Interviewer: The target is transcription elongation factor GreAB: MKQKLVRQITARLKQQLHTMNEAAKASTEASTGDEGKAEGKYDTRALEASYLAGAQAEQSKALAHSLHVFENLELDDFSPGDPIGPGALVETELDGEISYYLLTPCAGGISIDYELGELTTLSPEAPLYQNLLERSTGDILDDSGMMILEIS

The starting minibinder is: QRLLERLDDLLDILARAEESANELQARFIRALIRLLRRYFPRGRPSRRAIETLRRLFEKLKEDADDDNPLILAAVDLAAEFFDEAAARQ

Co-folded model of the target and the binder:
């Protein structure tokens, strides 16, 4: 059921956000807690920690936005005869391996174990997301040779 | 169970069809075999799984030459198998 997948991905996003917030806290403490003998000179260690803390804070904001989207996310269900659209869960085969893709509005590139293989989220920025749109069960993508199996 | 014997028959004819198939057909047949083995030995195929398999067999049939009787026989056997599997749900 796709709602279970949304909950699993949401939990992953919560974990990533927590980890990023802890890293940002540590970088902020390093940038403000540098009291050593180099205090009287320009200290690149404190400046580098400040840049890192800022970048981590921006990444945390992006994660928090994605988390908000996923917490409210309801994915459309697809019938076996439907072409792939946003929100579809797509089972594929390539070179004997089964892979799963979930077409999500954001947070592309998250991978989780799923059934016979790995599930990866795709956001609209991913070339594969665009290549999958409007494809049907039994189609084979010309560029990769990927075969479309179940759509749900 | 009798359904499992029919599954074995279907898998056997698919394996034979794979040997006479072109490369694309053989790859499609291997995917079908994998899906059949996934969905049926534990005895709980959803209507969605059955319909996905039906569509894949129809795609295989569309690509078959008139000269490949094993593919056509596999499609026919699969239709009977899916009708029986659906009736048990």
């Amino acid at each position: 059921m796709k709602q279970k997948l949304v909950r699993q991905i949401t939990a992953r996003l919560k974990q990533q956000l927590h980890t990023m917030n802890e890293a940002a806290k540590a970088s902020t403490e390093a940038s403000t807690g540098d009291e050593g003998k180099a205090e009287g000179k320009y200290d690149t260690r404190a400046l580098e920690a400040s840049y890192l803390a800022g970048a981590q804070a921006e990444q945390s904001k992006a994660l928090a936005h994605s988390l908000h989207v996923f917490e409210n996310l309801e994915l459309d269900d697809f019938s076996p005869g439907d072409p792939i659209g946003p929100g579809a869960l797509v089972e594929t085969e390539l070179d004997g391996e089964i892979s799963y893709y979930l077409l999500t509005p954001c947070a592309g590139g998250i991978s989780i174990d799923y059934e016979l293989g790995e599930l990866t989220t795709l956001s609209p920025e991913a070339p594969l997301y665009q290549n999958l749109l409007e494809r049907s069960t039994g189609d084979i993508l010309d560029d990769s040779g990927m075969m479309i199996l179940e759509i749900s | 169970q009798r359904l499992l014997e029919r599954l074995d028959d279907l898998l056997d004819i698919l394996a034979r069809a794979e040997e006479s198939a072109n490369e694309l057909q053989a790859r499609f047949i291997r995917a079908l075999i994998r899906l059949l083995r996934r969905y049926f030995p534990r005895g709980r195929p959803s209507r969605r799984a059955i319909e996905t398999l039906r569509r894949l067999f129809e795609k295989l049939k569309e690509d078959a030459d008139d000269d490949n009787p094993l593919i056509l026989a596999a499609v026919d056997l699969a239709a009977e198998f899916f009708d029986e599997a659906a009736a048990r749900q």

Designer: All structures and binding outcomes here are computed predictions, not measurements.

Interviewer: Does changing the binder's A to S at position 49 and R to L at position 55 reduce its affinity?

Designer: No, predicted affinity rises, and this variant becomes the template. Both positions lie in helix 3, where 49 makes no steady target contact. R55 rested against the target's P80 and G81, while leucine meets P80 and T137. A nonpolar side chain plausibly suits that proline ring and threonine methyl, though either mutation could be responsible.

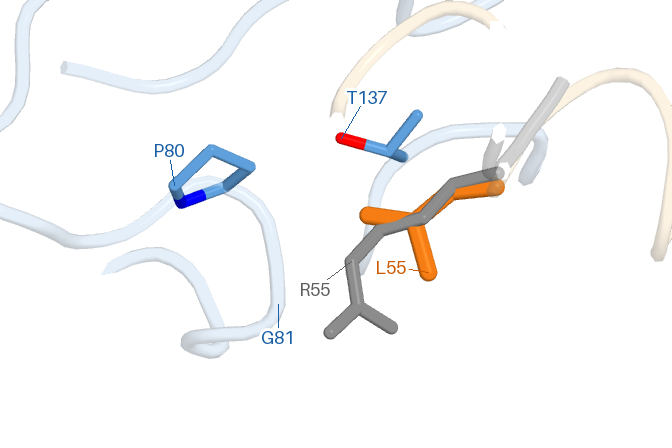
R to L at position 55 beside target P80, G81 and T137, with the old side chain gray, the new one orange and target residues blue. In every panel, a dashed line is a polar contact in that particular model; a bond that most other predictions lack is treated as absent in the text.

Interviewer: Does R to E at position 30 improve binding?

Designer: Yes, modelled binding improves, and the template takes this mutation. Neither side chain at this helix 2 position holds a target contact, so contacts don't explain the gain.

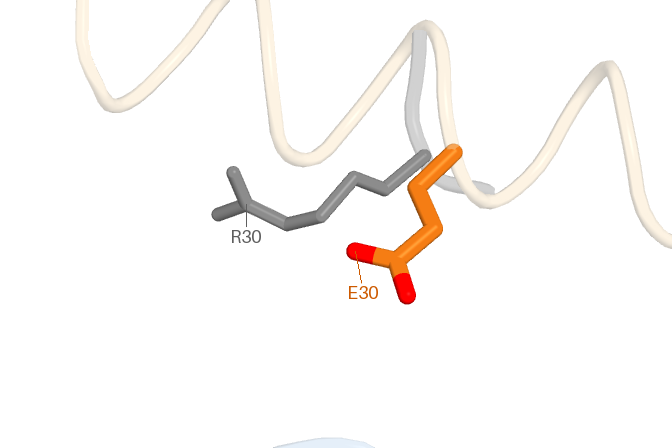
R to E at position 30, with no target residue near enough to draw.

Interviewer: Could R to K at position 38, with T to S at position 52, boost binding?

Designer: No, binding is expected to fall sharply. In helix 2, lysine keeps arginine's salt bridge to target E91 and contact with L116, adding a bridge to E115. In helix 3, serine touches target E150 as threonine did. These contacts don't account for the drop.

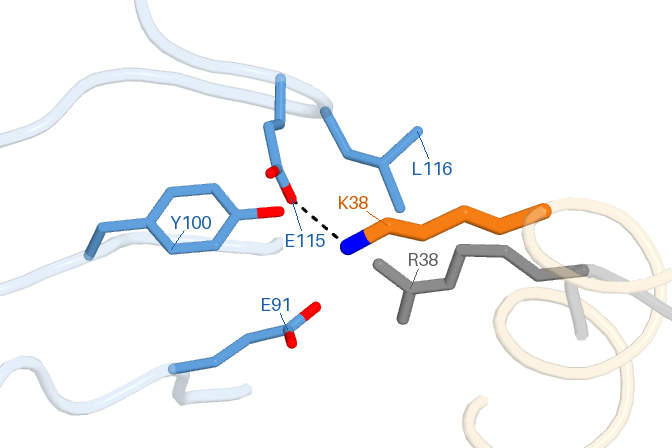
R to K at position 38, with target E91, Y100, E115 and L116.

Interviewer: Do R to M at position 27 and R to T at position 48 leave binding intact?

Designer: No, they badly impair predicted binding. R27, in helix 2, formed a salt bridge with target E93, hydrogen-bonded to the G145 backbone and lay against M147; methionine touches target I140 instead. R48, in helix 3, bonded to the backbones of target F78 and I151; the shorter threonine bonds to E150 and keeps contact with P80. Losing either arginine's polar contacts could be costly.

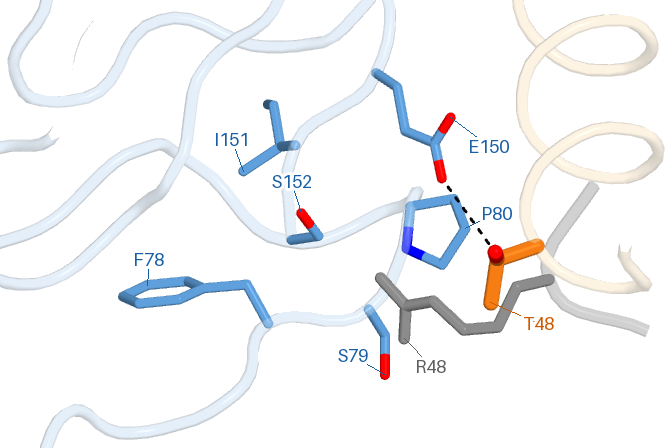
R to T at position 48, with target F78, P80, E150 and I151.

Interviewer: Does L to V at position 56 reduce affinity?

Designer: Yes, computed affinity drops steeply. Leucine reaches from helix 3 to target T137, whereas valine only grazes it and its neighbours. The binder's R38 and Y39 also lose their bonds to target E91 and E150, suggesting that leucine's reach helps seat the wider interface.

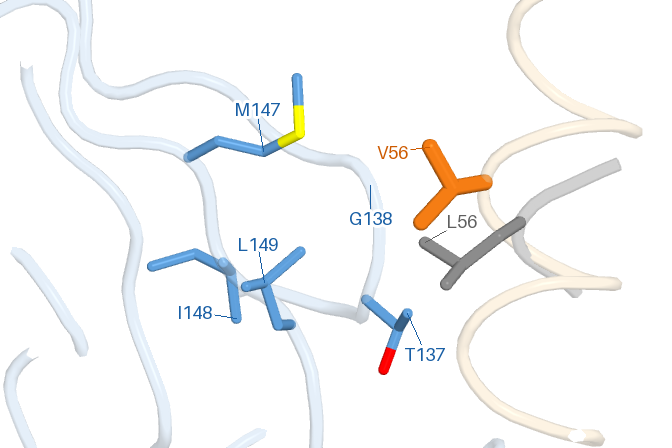
L to V at position 56, with target T137, G138, M147 and L149.

Interviewer: Does combining R to K at position 38 with L to V at position 56 improve binding?

Designer: No, predicted binding is far worse than the template's. Valine again only skims target T137, and lysine keeps target L116 but lacks the E91 bridge. Valine alone was very damaging, so lysine's share is unclear.

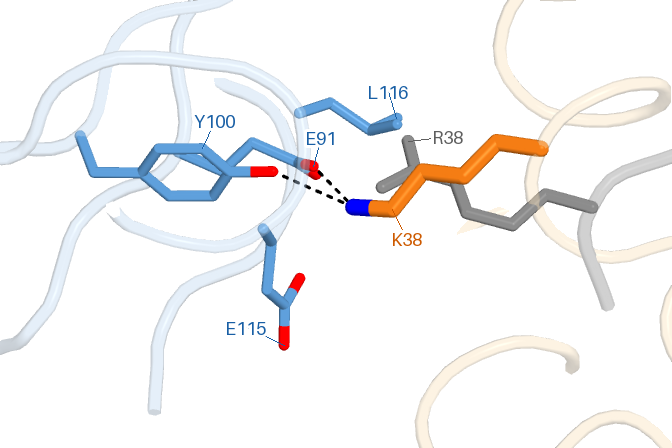
R to K at position 38, near target E91, Y100, E115 and L116.

Interviewer: Could R to L at position 27 and P to I at position 45 strengthen binding?

Designer: No, they are expected to weaken it. Leucine gives up arginine's contacts with target E93, G145 and M147, and cannot form a salt bridge. Loop position 45 has no lasting target contact either way, but replacing a rigid proline might matter too.

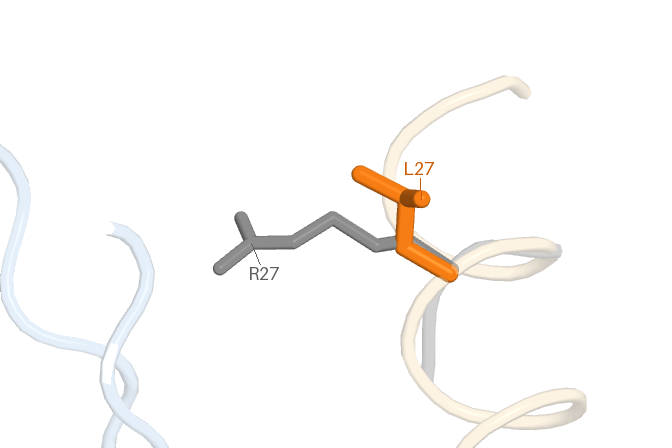
R to L at position 27, with the old binder overlaid on the new pose and no target residue near enough to draw.

Interviewer: Does R to K at position 37 leave binding intact?

Designer: Yes, modelled binding is essentially untouched, and the template keeps arginine. The swap preserves charge at a helix 2 position where neither residue engages the target.

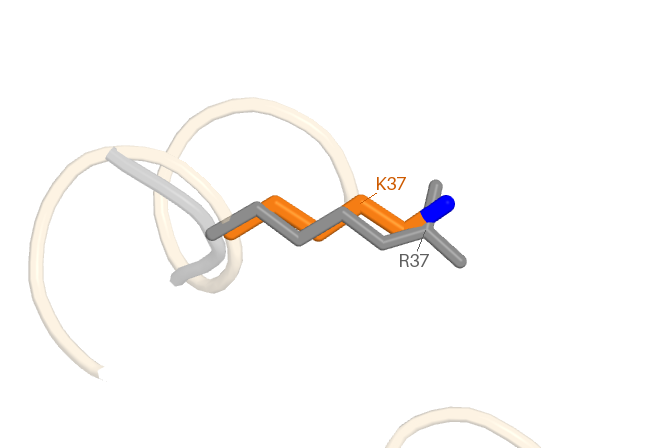
R to K at position 37, with no target residue in drawing range.

Interviewer: Do R to A at position 38 and K to R at position 59 reduce affinity?

Designer: Yes, predicted affinity falls. Alanine still touches target L116 but cannot pair with E91. In helix 3, R59 keeps lysine's contact with target G138 and salt bridge to D139, adding a hydrogen bond to the T137 backbone. The lost charge pair may outweigh that addition, though neither mutation is isolated.

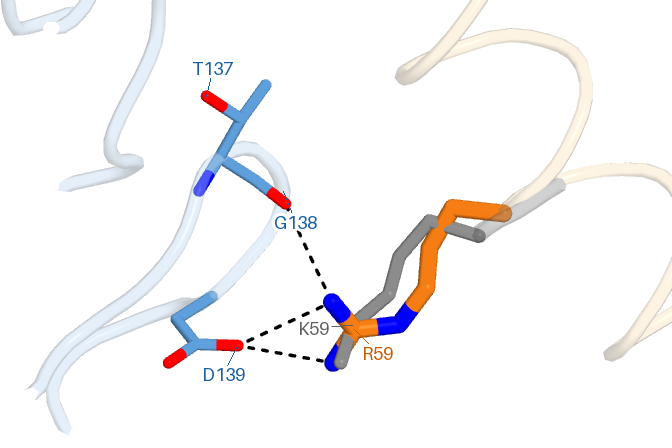
K to R at position 59, with target T137, G138 and D139.

Interviewer: Does L to A at position 56 improve binding?

Designer: No, computed binding is much worse. Alanine scarcely reaches target T137, and the binder's R27 and Y39 lose their salt bridge and hydrogen bond to target E93 and E150, respectively. As with valine, the side chain seems too short.

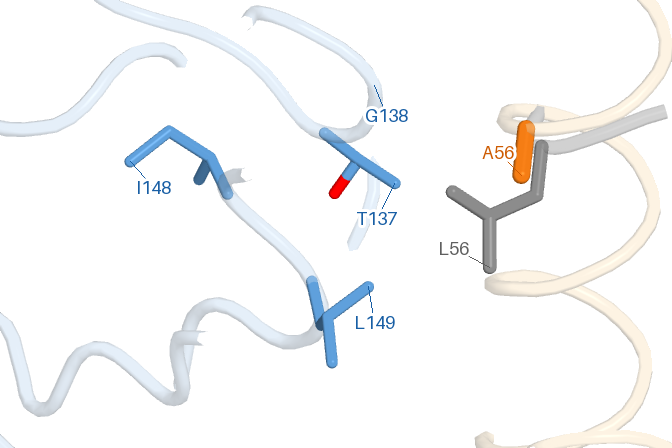
L to A at position 56, with target T137, G138, I148 and L149.

Interviewer: Could A to L at position 31 boost binding?

Designer: No, the prediction is weaker binding. This helix 2 alanine only brushes target M147 and L149, while leucine presses against E93 and M147. However, the binder's R27 loses target M147, F28 loses G138, and R38 loses its E91 bridge. The added bulk probably displaces its neighbours.

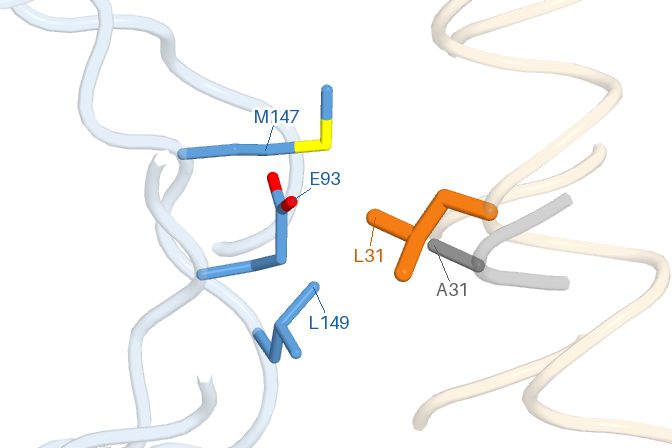
A to L at position 31, with target E93, M147 and L149.

Interviewer: Do R to A at position 34 and P to A at position 41 leave binding intact?

Designer: Yes, and predicted binding improves, so both join the template. R34 only grazed target E93, and neither P41 nor the new alanines make steady target contacts. Contacts don't explain the gain, though alanine favors helices and might stabilize helix 2, where both sit.

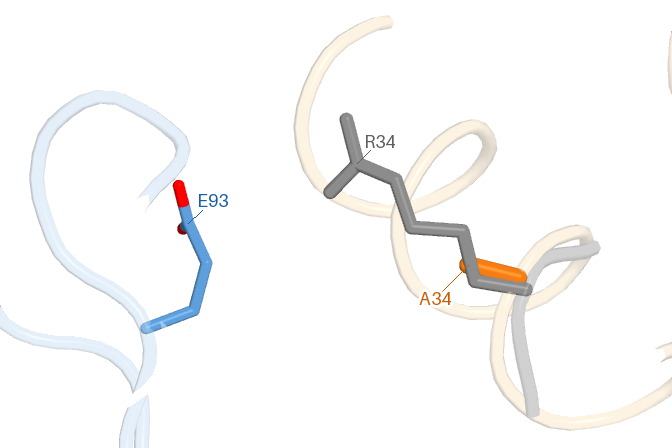
R to A at position 34, with target E93.

Interviewer: Does R to L at position 48 reduce affinity?

Designer: Yes, modelled affinity declines. Leucine stays against target P80 but loses S152 and the backbone hydrogen bonds to F78 and I151. This single mutation suggests that arginine's polar tip matters here.

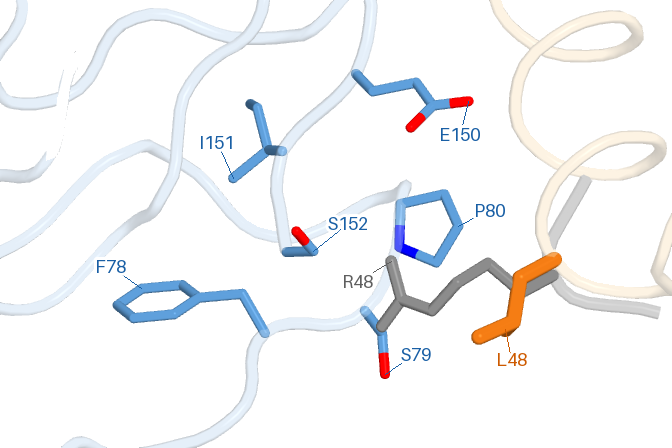
R to L at position 48, with target F78, P80, I151 and S152.

Interviewer: Do R to Q at position 42 and T to S at position 52 improve binding?

Designer: No, predicted binding is far worse. Loop residue 42 goes from no steady contact to brushing target L116. Serine still meets target E150, but elsewhere the binder's L24 loses target I140, and R27 loses M147 and its bond to the E93 backbone. The binder may sit differently.

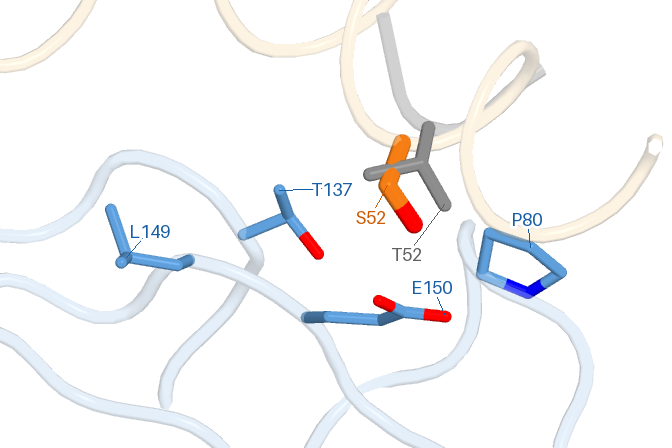
T to S at position 52, with target P80, T137, L149 and E150.

Interviewer: Could Q to S at position 1, with T to S at position 52, boost binding?

Designer: No, a large loss is predicted. The binder's first residue holds no target contact either way, and S52 keeps target E150, so contacts offer little explanation. Every variant carrying S52 fares much worse, which points to threonine's methyl group, although this mutation never appears alone.

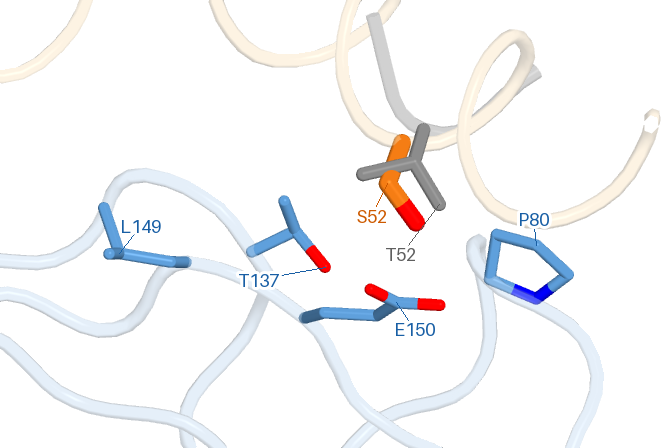
T to S at position 52, near target P80, T137, L149 and E150.

Interviewer: Which design is best overall?

Designer: The template carrying E30, A34, A41, S49 and L55 is predicted to bind far better than the start, with a confidently modelled interface: QRLLERLDDLLDILARAEESANELQARFIEALIALLRRYFARGRPSRRSIETLRLLFEKLKEDADDDNPLILAAVDLAAEFFDEAAARQ

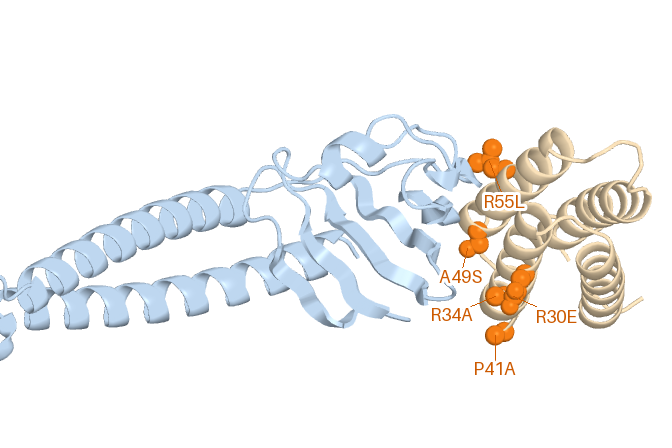
The final complex, with the target pale blue, the binder pale orange and side chains that differ from the start as orange spheres.

Interviewer: What does this target want from a binder?

Designer: The predictions favor long, positive side chains: binder R27, R38 and K59 pair with target E93, E91 and D139, while R48 bonds to the target's backbone. For packing, they favor large nonpolar residues: binder L24, F28 and L35 against target I140, M147 and L149, L55 against P80, and L56 against T137. At target E150, the favored design offers a hydrogen bond from Y39 and packing from T52.

They argue against shortening the binder's L56, enlarging A31 to leucine or removing R48's polar tip. Less directly, since the evidence comes from paired mutations, they also disfavor serine at 52 and replacing R27 or R38.